# Editing a minibinder against dihydroneopterin aldolase

The surface this binder covers on dihydroneopterin aldolase has two main parts. One is a helical stretch with glutamates, an arginine and a leucine, bordered by strand residues. The other is a long, proline-rich loop that is largely nonpolar but also carries a serine and an aspartate.

Target sequence: MADRILVHRLAVFARHGVLPEEERLGQRFYISLECRLDLAPAGRSDDVAATVSYADLAEIALDIATNRRFALIEALAEAIAETCLARFPRIETIAVRIDKPSAPIPAVLDYAAIEIVRGRSDSVATTETR

Starting binder, 72 residues: GKKYMTDKQLKKRVINVLKSAGLDQDSDEKDIQYLMKRIRDIHEQGVFESAEEAVKHLAKEQFGIEEIIEDQ

Here is the predicted structure of the unmutated complex.
């Protein structure tokens, strides 16, 4: 069980969605990140270089969510995950959750949401050959 | 009454929500009708006793607005 760094329910106003009204009006979203990595080196050394800054993670999520537009919140989450993994080699896996409380559904609910989990594919799957 | 609104009353509330969100200059009739329908659907589900509660819910959830600007 790997340690984790959390960014929980980062509020953002953005224009993601498939409907023209979503793009024109915008809505609030909440972004949560869970980055799994070994935190023992940072804990033992008290060295900021041995961890990943949750302020940097939040900045990436805000930048992508506010400066790009996606029809699907799955694509927003994918862009955030890909960027975080590329910039922070220490991250083993990242979970990205996007809450969309104003999803255009004719029902009262707290939110619709998606969550993706991404890791590094540099772990080579061994294929047995003859 | 407080439990329901006419379409005219609801449209006025939606326009005030859009003003509070800074969207009144950039929205059109389709945007207004979209929000009116969202509010009517919310109210018809029975979770809120009044149309005004449904308006406030949408304003907070979609736009982060705690206080709607009132036009006089």
């Amino acid at each position: 069980m790997a340690d984790r760094i959390l960014v929980h329910r980062l509020a953002v106003f953005a224009r993601h969605g498939v409907l023209p009204e979503e793009e024109r009006l915008g809505q609030r979203f909440y972004i949560s990140l869970e980055c799994r990595l070994d935190l023992a080196p940072a804990g033992r050394s008290d060295d900021v270089a041995a961890t990943v800054s949750y302020a940097d993670l939040a900045e990436i999520a805000l930048d992508i969510a506010t400066n790009r537009r996606f029809a699907l919140i799955e694509a927003l989450a994918e862009a955030i995950a890909e960027t975080c993994l590329a910039r922070f080699p220490r991250i083993e896996t990242i979970a990205v959750r996007i809450d969309k409380p104003s999803a255009p559904i004719p029902a009262v609910l707290d939110y619709a949401a998606i969550e993706i989990v991404r890791g590094r594919s540099d772990s080579v799957a061994t294929t047995e050959t003859r | 009454g407080k439990k329901y609104m006419t379409d005219k009353q609801l449209k006025k509330r939606v326009i005030n929500v859009l003003k509070s969100a800074g969207l009144d200059q950039d929205s059109d009739e389709k945007d207004i009708q979209y929000l009116m329908k969202r509010i009517r659907d919310i109210h018809e589900q029975g979770v809120f006793e009044s149309a005004e509660e449904a308006v406030k819910h949408l304003a907070k959830e979609q736009f982060g607005i705690e206080e709607i600007i009132e036009d006089q």

All structures and outcomes here are computed rather than measured, with each candidate judged by how a structure prediction model rates its interface. Each is built on, and compared with, the working design, meaning the best one so far. Target residues are labelled as such, and all others belong to the binder.

## Candidate 1: Y to F at position 34, R to K at 38, E to Y at 61

In helix 2, Y34 rests against target E21, L25 and P104, while R38 hydrogen-bonds to the backbone of target S102 and A103 and touches P104. In helix 3, E61 makes a backbone hydrogen bond to target S102.

The candidate ranks worse and is dropped. F34 trades target P104 for L19, K38 bonds only to target S102, and Y61 lies on target P101 and D110. Lysine may bridge the loop less well than arginine, though the three edits cannot be separated.

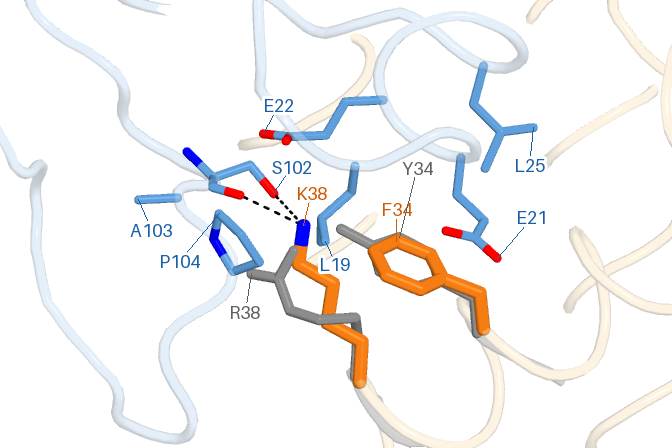
Y to F at 34 and R to K at 38 near target L25 and S102, with old side chains gray, new ones orange and target residues blue. In every panel, a dashed line is a polar contact in that particular model; a bond that most other predictions lack is treated as absent in the text.

## Candidate 2: R to M at position 38

This time R38, with its bonds to the target loop's backbone, changes alone.

Predicted binding is weaker, so arginine stays. M38 merely leans on target S102, and Q45 loses target A107. Methionine is long, but its side chain cannot donate hydrogen bonds to backbone carbonyls, which probably explains the loss.

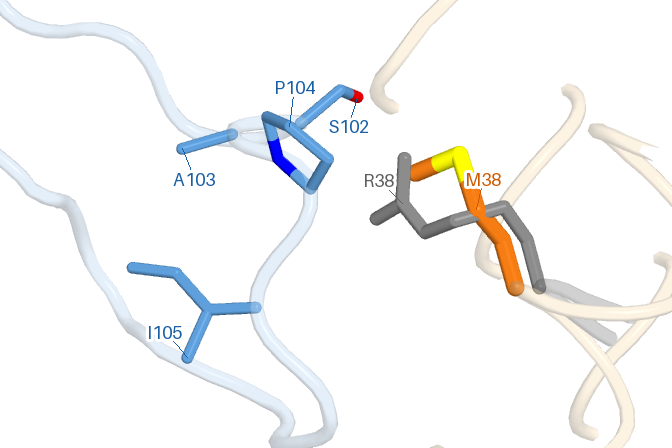
R to M at 38, beside target S102, A103 and P104.

## Candidate 3: D to R at position 26, D to F at 28, D to N at 41

Two binder loop residues hold target R24, D26 through a backbone hydrogen bond and D28 through a salt bridge. D41, in helix 2, touches target P106.

The ranking is about the same, and the edits are not kept. R26 has no steady contact, F28 lies against target R24, and N41 retains target P106. These aspartates seem replaceable, perhaps because new packing offsets the lost polar contacts.

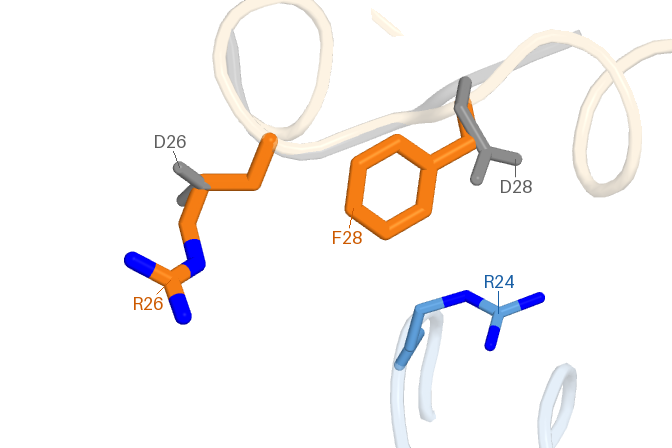
D to F at 28 and D to R at 26, with target R24.

## Candidate 4: K to E at position 30

K30, in helix 2, only grazes target E21.

Predicted binding is essentially unchanged, and the working design keeps lysine. E30 forms a salt bridge with target R24 but also sits near the negative target E21, so attraction and repulsion may cancel.

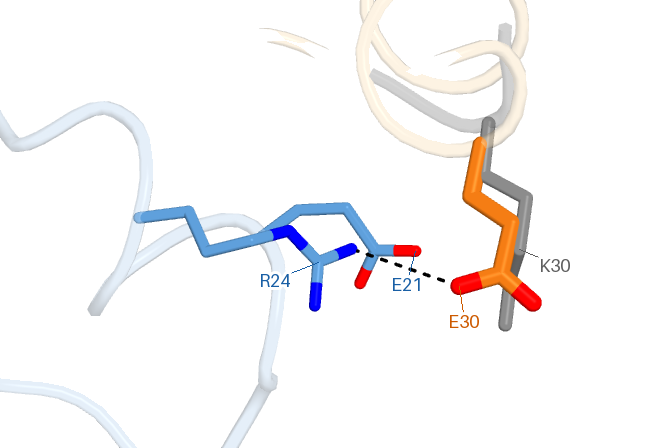
K to E at 30, with target E21 and R24.

## Candidate 5: D to Y at position 28, L to V at 35, R to V at 38

D28 pairs with target R24, L35 in helix 2 contacts target L25, and R38 bonds to the target's long loop.

The result is a large predicted loss, and the candidate is discarded. The binder cannot be placed reliably, so there are no new contacts to read. Losing R38 plausibly contributes, and two β-branched valines may also destabilize the helix.

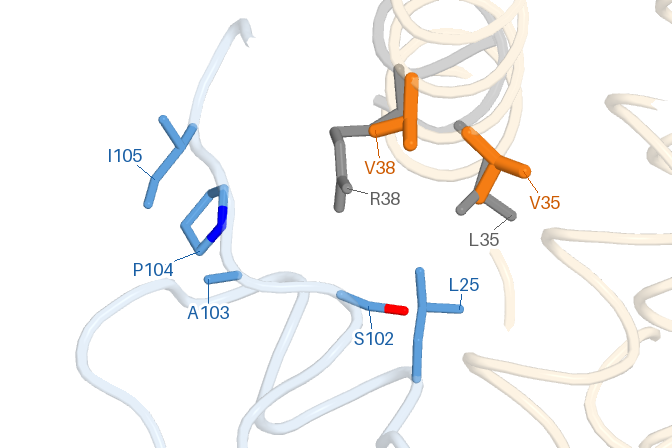
R to V at 38 and L to V at 35, with target L25 and S102 to I105.

## Candidate 6: D to I at positions 26 and 31, L to F at 58

D26 has its backbone bond to target R24. D31, in helix 2, salt-bridges that arginine and touches target L25. L58, in helix 3, makes no steady contact.

This candidate is superior by the score and becomes the working design. I26 meets target R24, I31 covers target E21, R24 and L25, and F58 brushes target S102. R38 and Q62 each gain a hydrogen bond to that serine. Nonpolar packing along the stems of charged side chains may help, as may the added bonds, but no edit is isolated.

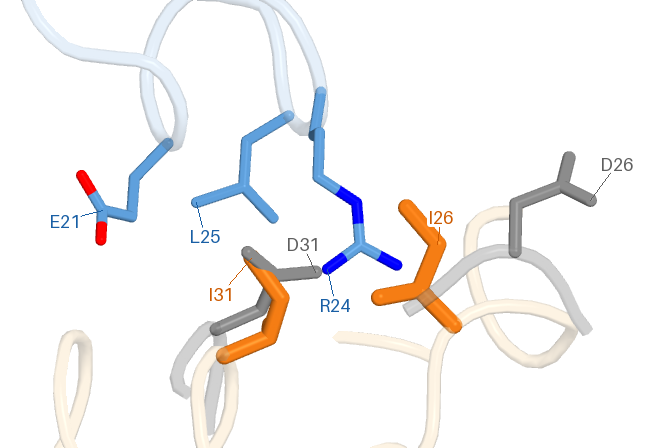
D to I at 31 and 26, beside target E21, R24 and L25.

## Candidate 7: K to Y at position 30, F to Y at 58, Q to K at 62

K30 has no steady partner, and F58 just reaches target S102. Q62, in helix 3, hydrogen-bonds to target S102 and the backbones of target G26 and R28, and lies against target Q27.

Predicted binding is far weaker, and nothing carries forward. Y30 bonds to target E21, while Y58 remains marginal. K62 keeps the backbone bonds, but both it and R38 lose their hydrogen bonds to target S102. Disruption of that network is a likely cause.

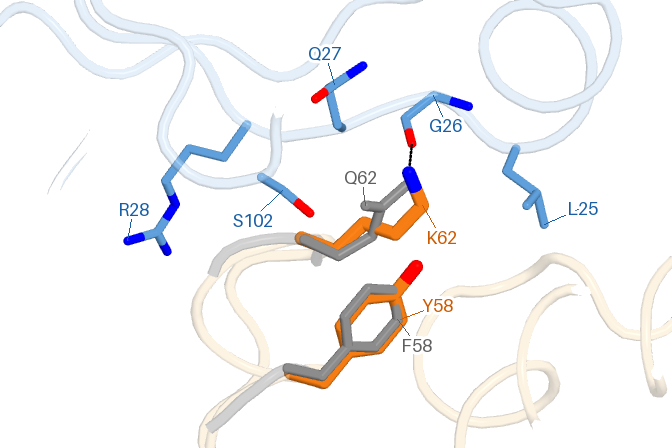
Q to K at 62 and F to Y at 58, near target G26, R28 and S102.

## Candidate 8: K to E at position 8

K8 sits in helix 1 with no steady target contact.

The candidate ranks about level and is set aside. E8 finds no partner either, which probably explains why reversing the charge matters so little.

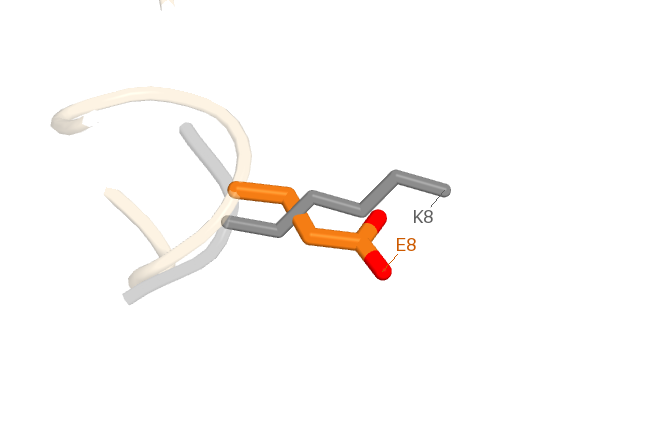
K to E at 8, with no target residue close enough to draw.

## Candidate 9: Y to F at position 34, F to L at 48, Q to L at 62

Y34 touches target E21 and L25, the loop residue F48 touches target V108, and Q62 links target G26 and R28 to S102.

The edits are predicted to impair binding greatly and are dropped. No trustworthy bound arrangement emerges. Leucine cannot make glutamine's side-chain hydrogen bonds, which is one possible reason, but the other edits may share the blame.

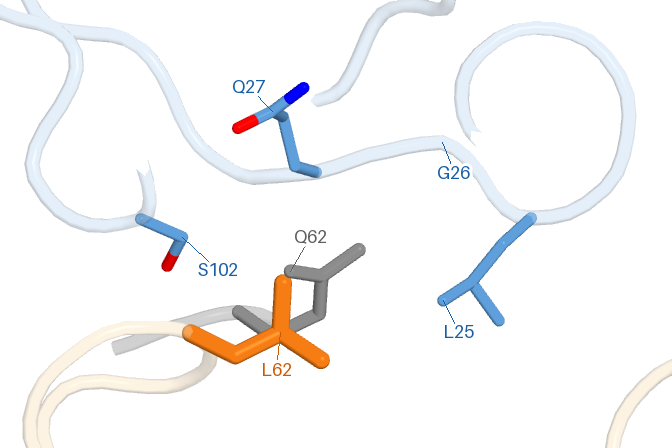
Q to L at 62, with target G26, Q27 and S102.

## Candidate 10: I to D at position 31

This edit restores the starting residue where I31 covers target E21, R24 and L25.

The prediction hardly moves, and isoleucine stays. D31 regains its salt bridge to target R24 and still touches target L25. Either chemistry appears acceptable, which suggests that candidate 6 owes more to position 26, 58 or both.

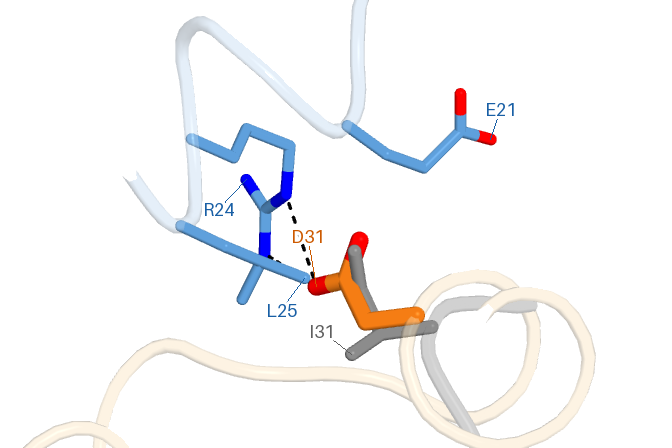
I to D at 31, beside target E21, R24 and L25.

## Candidate 11: E to K at position 61

In the working design, E61 rests on target P101.

The edit is predicted to improve binding and is kept. K61 contacts target P101, S102 and D110 and hydrogen-bonds to that aspartate's backbone. Lysine probably suits this spot because it supplies a donor and replaces a negative charge with a positive one near an acidic residue.

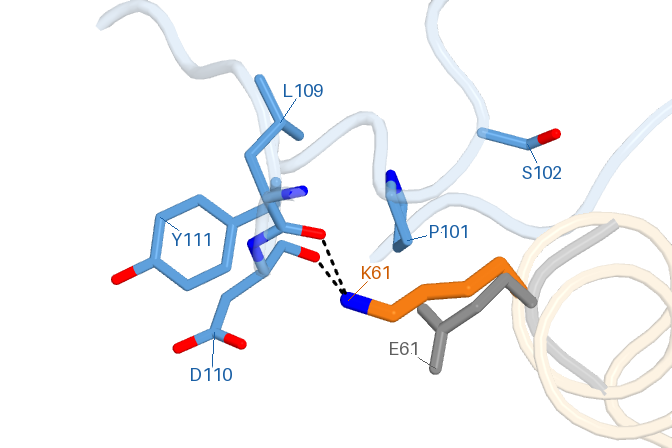
E to K at 61, near target P101, S102 and D110.

## Candidate 12: K to E at position 8

The helix 1 edit returns, now alongside K61, with K8 still lacking a target partner.

Predicted binding shows no real change, so K8 remains. E8 again makes no steady contact, as expected for a position outside the interface.

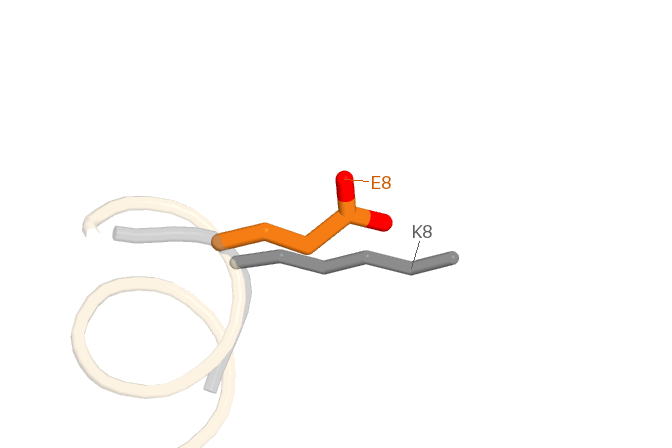
K to E at 8, with no target residue in drawing range.

## Candidate 13: L to Y at position 23, I to Y at 42, F to I at 48

The loop residue L23 contacts target L25. I42, in helix 2, skims target A107 and V108, and F48 sits on that valine.

The candidate is inferior by the score and is not adopted. Y23 adds a bond to the backbone of target L25, Y42 meets target A107, and I48 keeps target V108, which Q45 loses. These contacts do not clearly explain the loss.

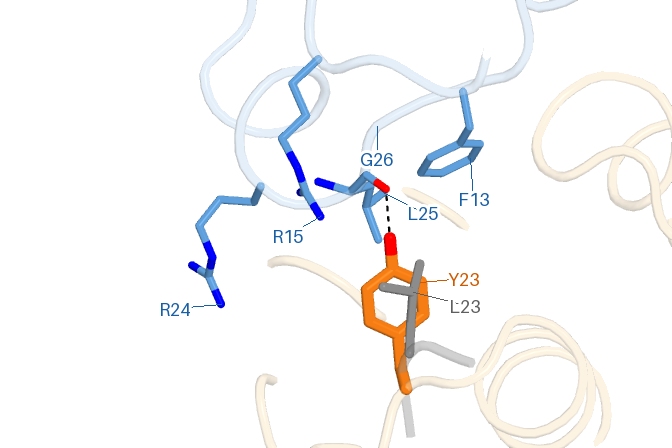
L to Y at 23, near target F13, R24 and L25.

## Candidate 14: I to L at position 31, Q to E at 45, F to Y at 63

I31 covers target E21, R24 and L25. Q45, in helix 2, bonds to the backbone of target P106 and touches target A107 and V108. F63, in helix 3, meets target F13.

The outcome is roughly a tie, leaving the working design as it is. L31 keeps the same partners, E45 only touches target P106, and Y63 adds target Q27 and a bond to the backbone of target L25. Gains there may offset losses along the long loop.

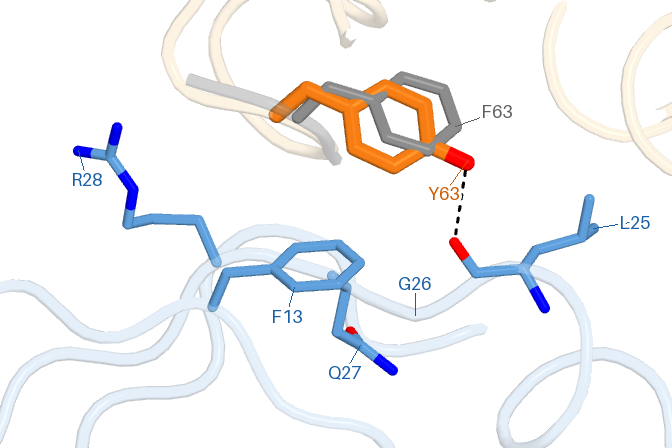
F to Y at 63, with target F13, L25 and Q27.

## Candidate 15: I to M at positions 26 and 42, R to E at 38

I26 lightly touches target R24 and L25, as I42 does target A107 and V108. R38 bonds to target S102 and A103.

This candidate ranks far worse and is discarded. Both methionines make fuller contacts, but E38 only grazes target P104. A carboxylate offers backbone carbonyls no donor, so position 38 is the main suspect, in line with candidate 2.

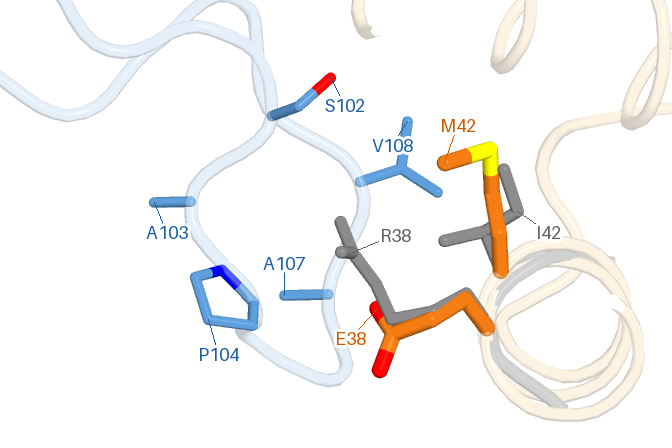
R to E at 38 and I to M at 42, near target S102, P104 and V108.

## Candidate 16: M to F at position 5, S to A at 27, K to E at 30

M5 and S27 lie in loops and, like K30, have no steady target contact.

The result is a predicted gain, and all three edits join the working design. F5 and A27 make no steady contact, E30 salt-bridges target R24 while near target E21, and I26 settles onto target L25. The same bridge brings no gain in candidate 4, so the other edits or the changed background may matter.

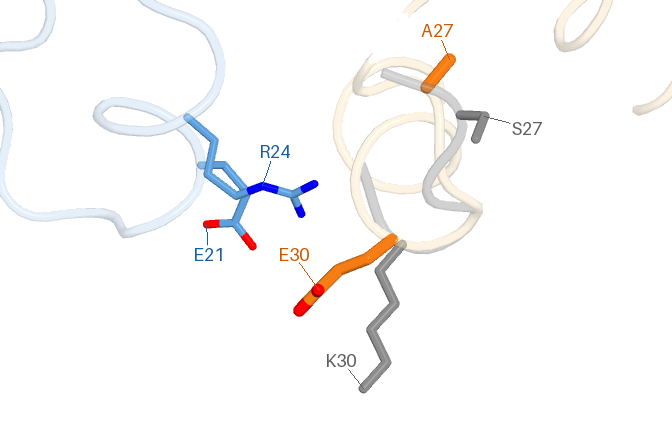
K to E at 30 and S to A at 27, with target E21 and R24.

## Candidate 17: I to K at position 31, Y to L at 34, D to K at 41

I31 and Y34 both cover target E21 and L25, with I31 also on target R24. D41 touches target P106.

Predicted binding is much weaker, and the edits are dropped. K31 lies near the positive target R15 and R24, L34 keeps only target L25, and K41 has no steady contact. L23 and I26 also lose target L25. Charge repulsion and thinner packing probably combine.

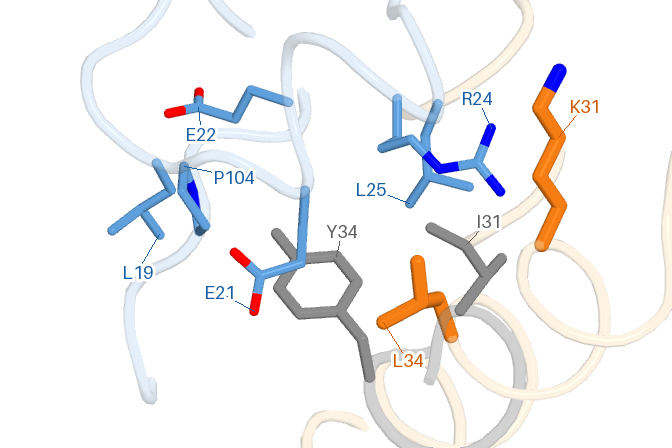
I to K at 31 and Y to L at 34, near target E21, R24 and L25.

## Candidate 18: I to N at position 26, D to E at 28, Q to S at 62

I26 rests on target L25, D28 pairs with target R24, and Q62 spans target G26, Q27, R28 and S102.

The candidate ranks worse and is not kept. N26 loses contact, while E28 preserves the salt bridge. S62 still bonds to target R28 and S102 but seems too short to reach target G26 and Q27. The loss could come from either 26 or 62.

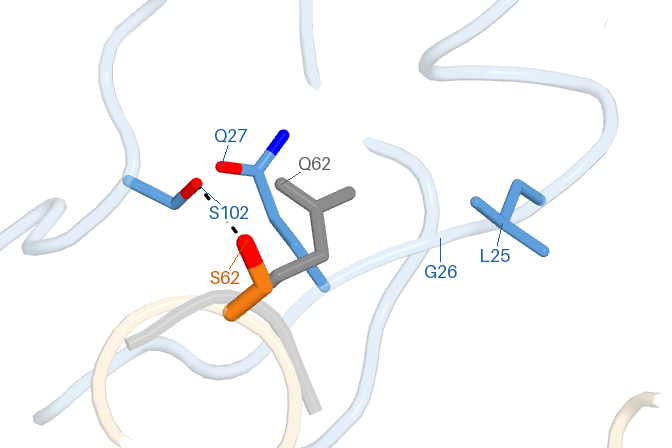
Q to S at 62, beside target G26, Q27 and S102.

## The final design

Candidate 16 is the best overall, ranking far better than the start with a confidently predicted interface. It carries I26, I31 and F58 from candidate 6, K61 from candidate 11, and its own F5, A27 and E30.

Final sequence: GKKYFTDKQLKKRVINVLKSAGLDQIADEEIIQYLMKRIRDIHEQGVFESAEEAVKHFAKKQFGIEEIIEDQ

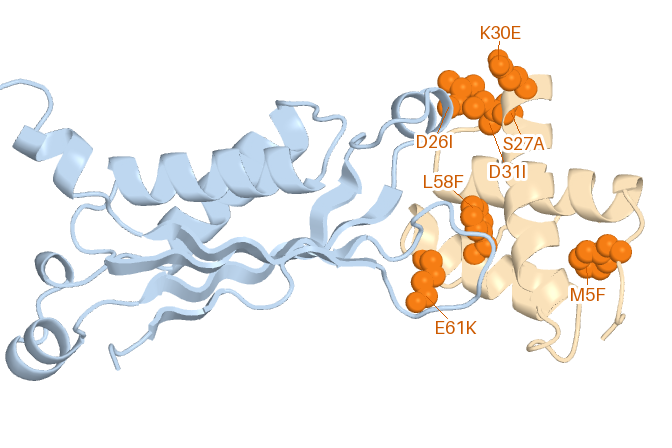
The final complex, with the target pale blue, the binder pale orange and side chains that differ from the start as orange spheres.

## What this target wants from a binder

Along the target's long loop, the predictions favor long side chains that donate hydrogen bonds. Single edits support R38, facing target S102 and A103, and K61, beside target D110. Glutamine at 62 also looks preferred for linking target G26 to S102, although its replacements all come with other edits.

Around target L25, the favored design supplies nonpolar surface from L23, I26, I31, Y34 and L35, though aspartate serves about as well at 31. F63 covers target F13, while Q45, V47 and F48 cover target V108. Acids at 28 and 30 pair with target R24, but an extra salt bridge does not guarantee a predicted gain.

The predictions argue against removing the donor at 38. Less certainly, because the evidence comes from combined edits, they also disfavor replacing Q62, thinning the packing around target L25, and putting a positive charge at 31 near target R15 and R24.